# Nanobody swaps against a Streptomyces DNA primase/polymerase domain

The target was a DNA primase/polymerase bifunctional N-terminal domain-containing protein from Streptomyces.

Target sequence: MLPAAQLASRPLNVKVGADFDIVVLPEEQARKAVDALAHCRPHPIGAAMARRSEWVLFLPPGSGLGAQWPTPARHFDSGTLQVPPLLTVCEEPRWVRLGNTVHGGRAYTAPLVLHPLLPLLG

Starting nanobody, numbered sequentially along the chain: QVQLVESGGGLVQAGGSLRLSCAASGSTFSNYIMGWYRQAPGKQRDFLAVITTDGGTNYADSVKGRFTISRDNAKNTAYLQMNSLKVEDTAVYYCAADLDLYDGAPYWGQGTQVTVSS

A model of the two together, with the target as the first chain:
Amino acid sequence: MLPAAQLASRPLNVKVGADFDIVVLPEEQARKAVDALAHCRPHPIGAAMARRSEWVLFLPPGSGLGAQWPTPARHFDSGTLQVPPLLTVCEEPRWVRLGNTVHGGRAYTAPLVLHPLLPLLG
Amino acid sequence: QVQLVESGGGLVQAGGSLRLSCAASGSTFSNYIMGWYRQAPGKQRDFLAVITTDGGTNYADSVKGRFTISRDNAKNTAYLQMNSLKVEDTAVYYCAADLDLYDGAPYWGQGTQVTVSS
């Protein structure tokens, strides 16, 4: 579970496609998506980590929608991802959004908002 | 737990119109993000339209100006008004819902067939 990995004392390898899917996209595009949705409550972009000038967005499992994801974004529903703890001495990977897991809000990114938005960020 | 039921599909001539409905179960419909996708045989699903909880809309370029998504929160229903239909609009049409209150997979209906004849 993603919140448990954030609270761990060391990096954990987690399985993609079990408790979450991911979308990987360039940092510039990810920041544009956050800004474009700044007016939405709660914010539709949830937990995200950054590495190598990309963001990894965490989405609910089954978020592929049966659809093609517009390049340069890529959706994954399988594989393994190393997730850092919140307090890490390394700058990469690092958390850039923690999601809202305390108040029952959206911890994961809403796929029905993200998928249609991506072609517009262009 | 949440069920989505599409209706309103059928056979229509090119240039005609159809209105699809997606009835959602549950008392919290106003918190759903609702969307419409379609799938032609042998293809992946194509995005058509989305409506947010506050009524914001977005459309695929291929249907912009011809299709209109709307919602009626009192009836727990989303709609897709489809005008100026073309043969290439022939597909199974699916509604989708994404719950804002809790993180979970999107819900999908079972689909409704739209066939546009020339």

All structures and effects on binding described here were computed, not measured.

## Trial 1: I to T at position 33, D to R at position 103

These swaps yielded a binder predicted to grip less firmly than its parent, the starting nanobody. In CDR1, T33 still lay against target V113. In CDR3, D103 had hydrogen-bonded to the backbone of target A107 and Y108, whereas R103 only rested on Y108. Losing those bonds was the likelier cost.

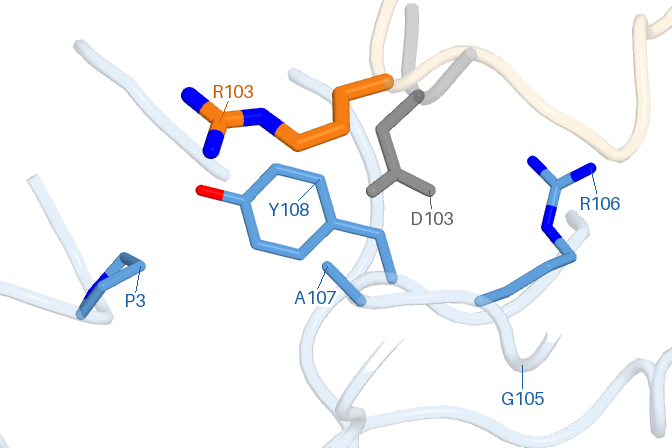
D to R at position 103 near target R106, A107 and Y108, with the old side chain gray, the new orange and target residues blue. Here and below, any dashes link polar atoms that lie close in one sampled model; the text counts only contacts that most of the models share.

## Trial 2: I to R at position 33, L to F at position 101

The predicted verdict was a greatly impaired binder. I33 had met target V113, while L101 in CDR3 had only grazed target G104. The variant could not be placed reliably, leaving the cause uncertain, though a charged arginine would suit a valine neighbour poorly.

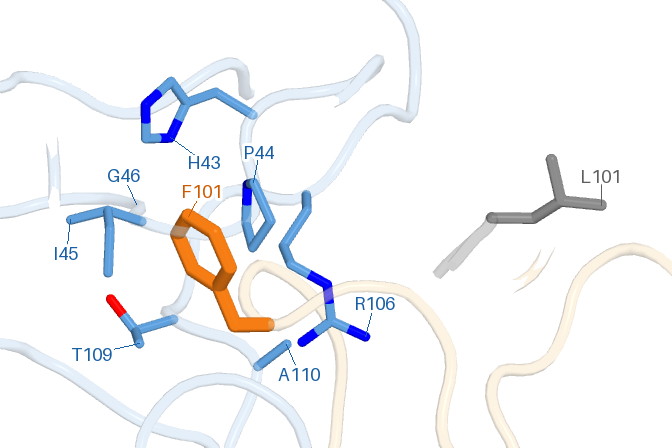
L to F at position 101, overlaid on the parent's pose, near target H43, P44 and R106.

## Trial 3: D to A at position 100, Y to R at position 102

Modelling suggested that the binder gained affinity with these CDR3 swaps, and it became the parent. Position 100 gave up its salt bridge to target R106. However, the backbone of R102 hydrogen-bonded to R106, where Y102 had made no lasting contact, and framework Y37 gained contact with target L112. The loop may have settled better, though neither swap was tested alone.

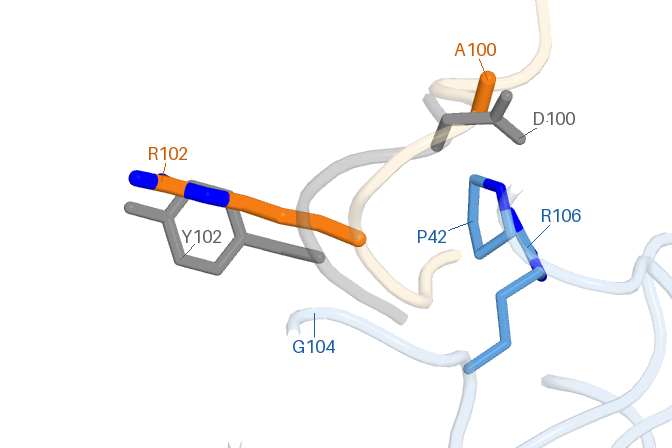
D to A at position 100 and Y to R at position 102, with target P42, G104 and R106.

## Trial 4: A to P at position 97

The binder bearing this swap fell far short of the parent in the prediction, with no dependable pose. A97 had only brushed target L112. Proline restricts the backbone and lacks an amide hydrogen, so it may have distorted the base of CDR3.

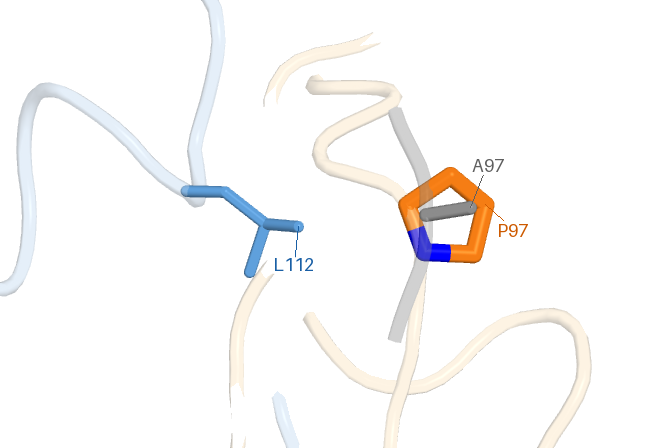
A to P at position 97, overlaid on the parent's pose, beside target L112.

## Trial 5: I to M at position 33, A to P at position 100

This pair gave a weaker predicted grip than the parent's. M33 reached target L112 as well as V113. The backbone of P100 hydrogen-bonded to target R106, but binder L99 lost its equivalent bond. These trades did not clearly explain the decline.

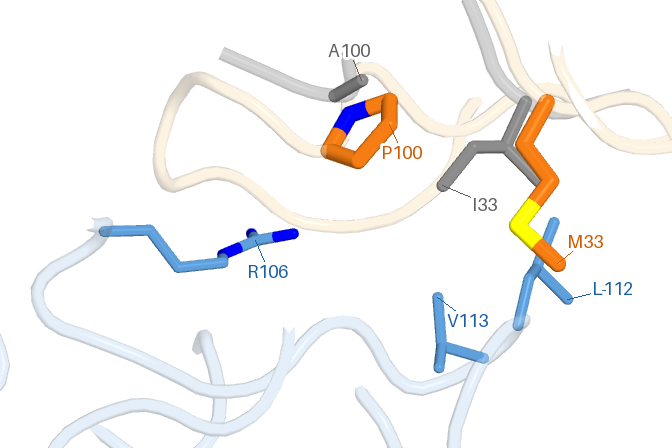
I to M at position 33 and A to P at position 100, with target R106, L112 and V113.

## Trial 6: D to L at position 103, A to W at position 105

The computed verdict was a severely impaired binder, whose position was uncertain. In the parent, D103 formed a salt bridge with target R106 besides bonding to the A107 and Y108 backbone, none of which a leucine side chain can do. A105, also in CDR3, had lightly touched target P60 and P61.

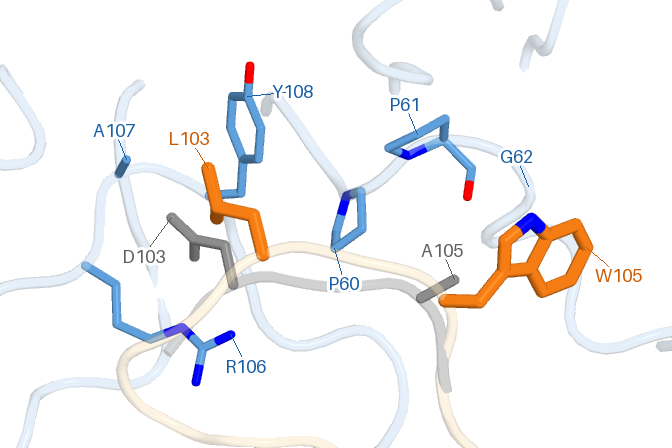
D to L at position 103 and A to W at position 105, with target P60, P61, R106 and Y108.

## Trial 7: A to W at position 105

Modelling suggested that the binder lost much of its affinity with this swap alone, again without a reliable pose. Tryptophan was probably too large for the space by target P60 and P61. It could account for the previous result without any contribution from L103.

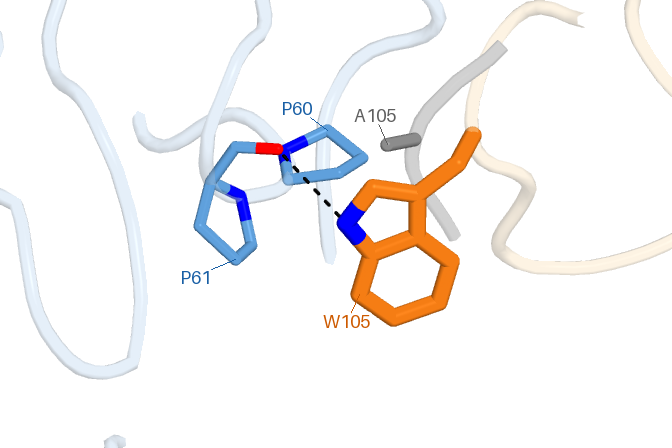
A to W at position 105 beside target P60 and P61.

## Trial 8: L to Y at position 101

The binder bearing this swap was predicted to perform like the parent, which was retained. Both side chains leaned on target P42, so the ring and hydroxyl apparently added little.

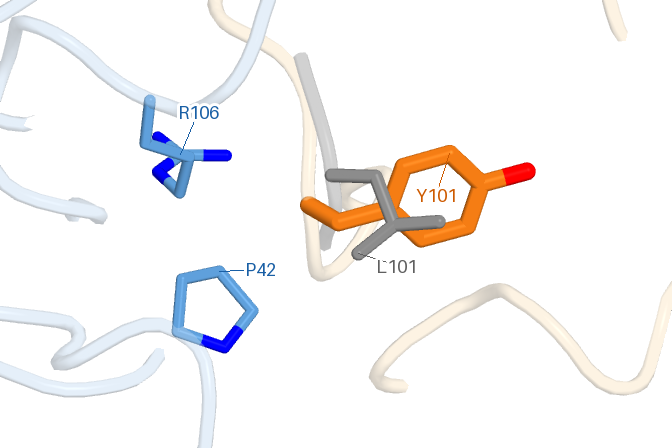
L to Y at position 101 with target P42 and R106.

## Trial 9: N to F at position 58, D to Y at position 103

These swaps yielded a binder expected to grip far less firmly. In CDR2, N58 had hydrogen-bonded to the backbone of target P116, while F58 merely skimmed target L37. Y103 stayed against target A107 and Y108 but lost the hydrogen bonds and the R106 salt bridge. Either loss could have mattered.

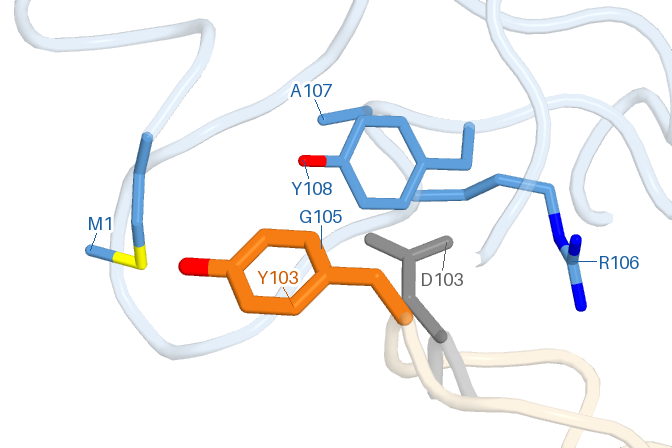
D to Y at position 103 with target R106, A107 and Y108.

## Trial 10: N to Q at position 58, L to R at position 99

The predicted verdict was an equivalent binder, and the parent stayed. Q58 exchanged the hydrogen bond for contact with target P116 and L120. In CDR3, R99 kept the bond to target R106, which needed only the binder's backbone. Binder D98 gained target P111, while framework Q44 lost target Q68.

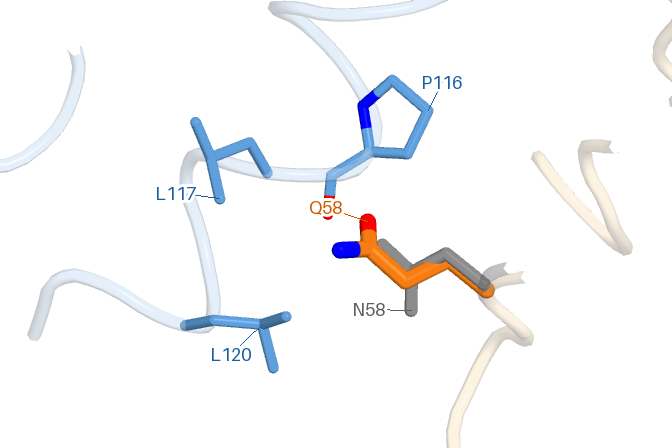
N to Q at position 58 with target P116, L117 and L120.

## Trial 11: G to I at position 104, A to H at position 105

Modelling suggested that the binder lost affinity upon these CDR3 swaps. Despite their size, I104 still only grazed target P60, and H105 target P60 and P61. Binder Y37 lost contact with target L112, so the bulk may have shifted the fit.

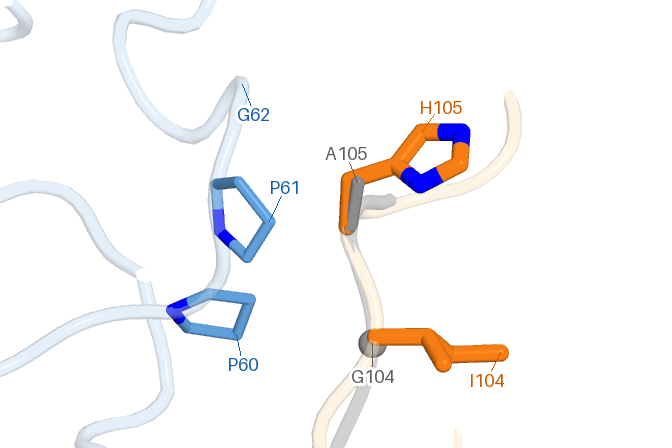
G to I at position 104 and A to H at position 105, with target P60, P61 and G62.

## Trial 12: V to I at position 50, D to K at position 98

This variant was predicted to underperform the parent by a wide margin and had no trustworthy pose. V50 in CDR2 had sat against target P116. D98 in CDR3 had touched target L112 and paired with R106, which lysine would probably repel, though crowding by I50 was also possible.

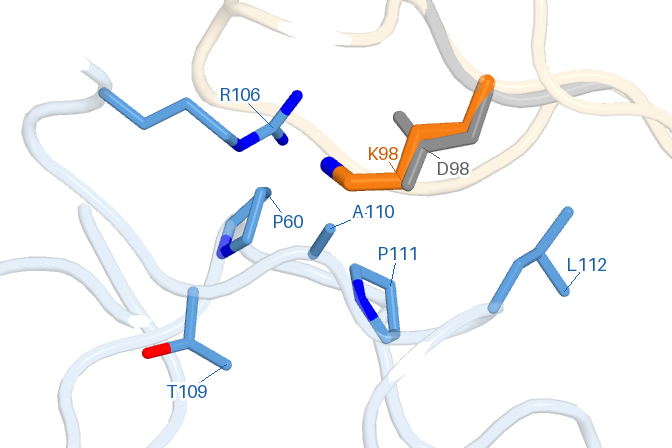
D to K at position 98, overlaid on the parent's pose, near target R106, P111 and L112.

## Trial 13: N to I at position 58

This swap yielded a binder predicted to grip more firmly, and it became the parent. I58 gave up the hydrogen bond to target P116 and nestled against P116 and L120. This nonpolar stretch of helix apparently favored a hydrophobic side chain over an amide.

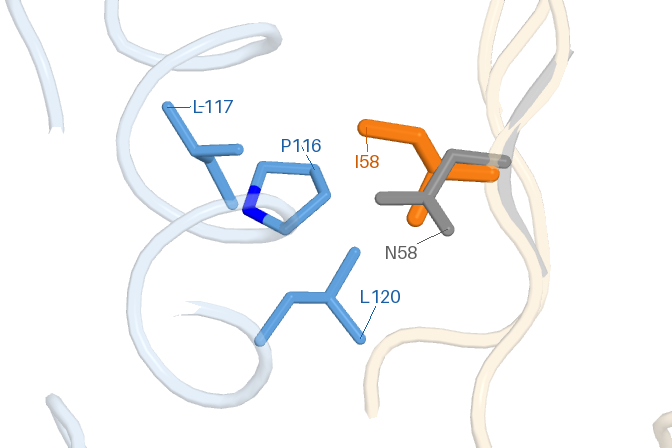
N to I at position 58 with target P116, L117 and L120.

## Trial 14: A to L at position 96, D to A at position 98

The computed verdict was a greatly impaired binder that could not be docked with confidence. Both original CDR3 residues had contacted target L112. Leucine may have crowded it, and alanine could not keep the salt bridge to target R106.

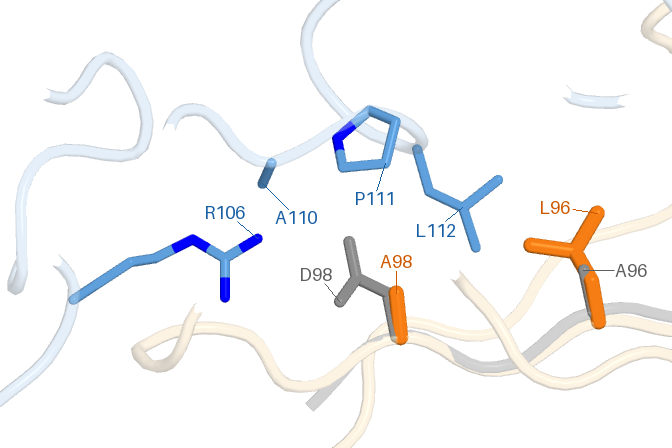
A to L at position 96 and D to A at position 98, overlaid on the parent's pose, near target R106 and L112.

## Trial 15: D to I at position 98, L to W at position 99

Modelling suggested a large loss of affinity. I98 covered target A110, P111 and L112 but lacked the R106 salt bridge, while W99 kept its backbone bond to R106 and binder A100 added one. Binder L101 lost target P42, and binder P106 lost target L112. Nonpolar contact seemed a poor substitute for the acid, though W99 may have contributed.

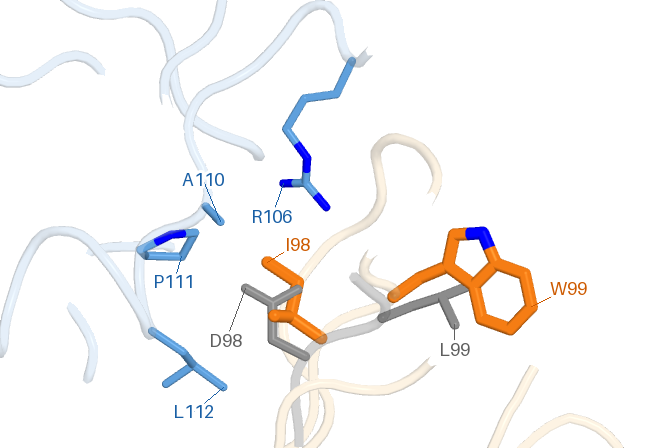
D to I at position 98 and L to W at position 99, with target R106, A110, P111 and L112.

## Trial 16: D to E at position 98, L to P at position 101

The binder bearing these swaps roughly matched the parent in the prediction and was not kept. The longer E98 lay along target A110, P111 and L112 and hydrogen-bonded to the L112 backbone, but made no salt bridge. P101 largely withdrew from target P42, binder L99 lost its bond to target R106, and binder Y37 left target L112. Gains and losses may have cancelled.

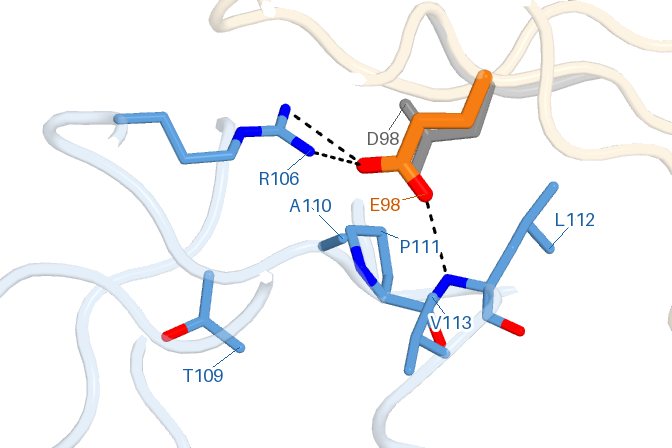
D to E at position 98 with target R106, A110, P111 and L112.

## Trial 17: D to E at position 98, G to R at position 104

This pair gave a firmer predicted grip, and the variant became the parent. E98 made the same new contacts while also keeping the salt bridge to target R106. Binder I33 picked up target V113, and binder I58 target L117. R104, like glycine, hardly met target P60, so the contacts pointed to E98, although neither swap was isolated.

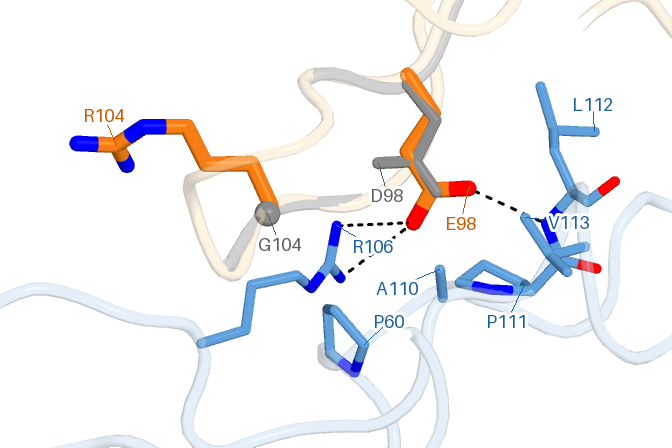
D to E at position 98 and G to R at position 104, with target P60, R106, P111 and L112.

## Trial 18: I to W at position 58, D to Y at position 103

The predicted verdict was a severely impaired binder. W58 touched target L120 in place of P116 and L117. Y103 rested on target R106 and Y108 without the salt bridge or hydrogen bonds. Binder E98 and L99 also lost their bonds to R106, and binder Y37 left target L112, suggesting a wider disturbance.

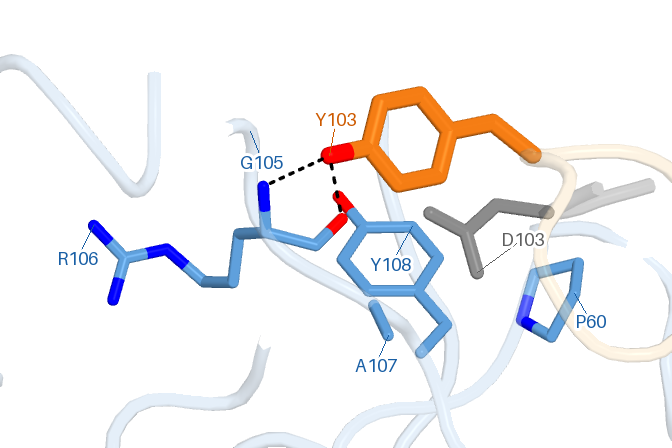
D to Y at position 103 with target P60, R106, A107 and Y108.

## The final design

The best design came from trial 17 and was predicted to bind far better than the start, with a confidently modelled interface. It carried N to I at position 58, D to E at position 98, D to A at position 100, Y to R at position 102 and G to R at position 104.

Final sequence: QVQLVESGGGLVQAGGSLRLSCAASGSTFSNYIMGWYRQAPGKQRDFLAVITTDGGTIYADSVKGRFTISRDNAKNTAYLQMNSLKVEDTAVYYCAAELALRDRAPYWGQGTQVTVSS

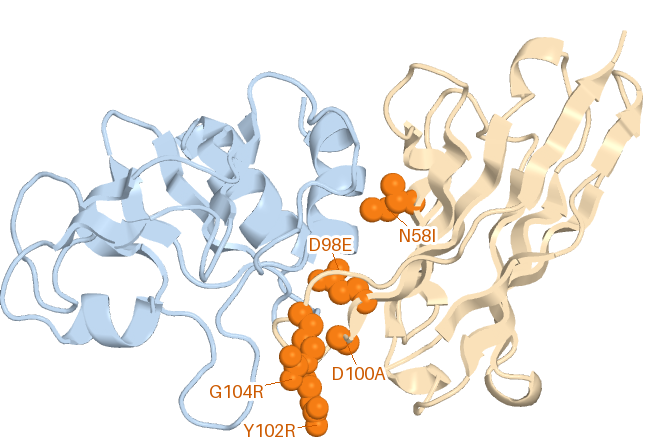
The final complex, with the target pale blue, the binder pale orange and side chains that differ from the start as orange spheres.

## What the predictions favor

The predictions favored a CDR3 that gathered around target R106, with acids at binder positions 98 and 103 and backbone hydrogen bonds from 99 and 102. E98 also reached the target L112 backbone, and D103 that of A107 and Y108. The acid at position 100 was dispensable.

Along the target helix from P111 to L120, they favored modest hydrophobic side chains: binder I33, V50, I58, A96 and P106. The untested framework added Y37 on target H115, F47 on P116, and Q44, R45 and W108 along the target's L65 to Q68 loop.

Swaps to avoid were proline at binder position 97 and tryptophan at 105. Every variant lacking an acid at 98 or 103, carrying an aromatic at 58 or replacing I33 also fared worse in the predictions, though each had a second swap.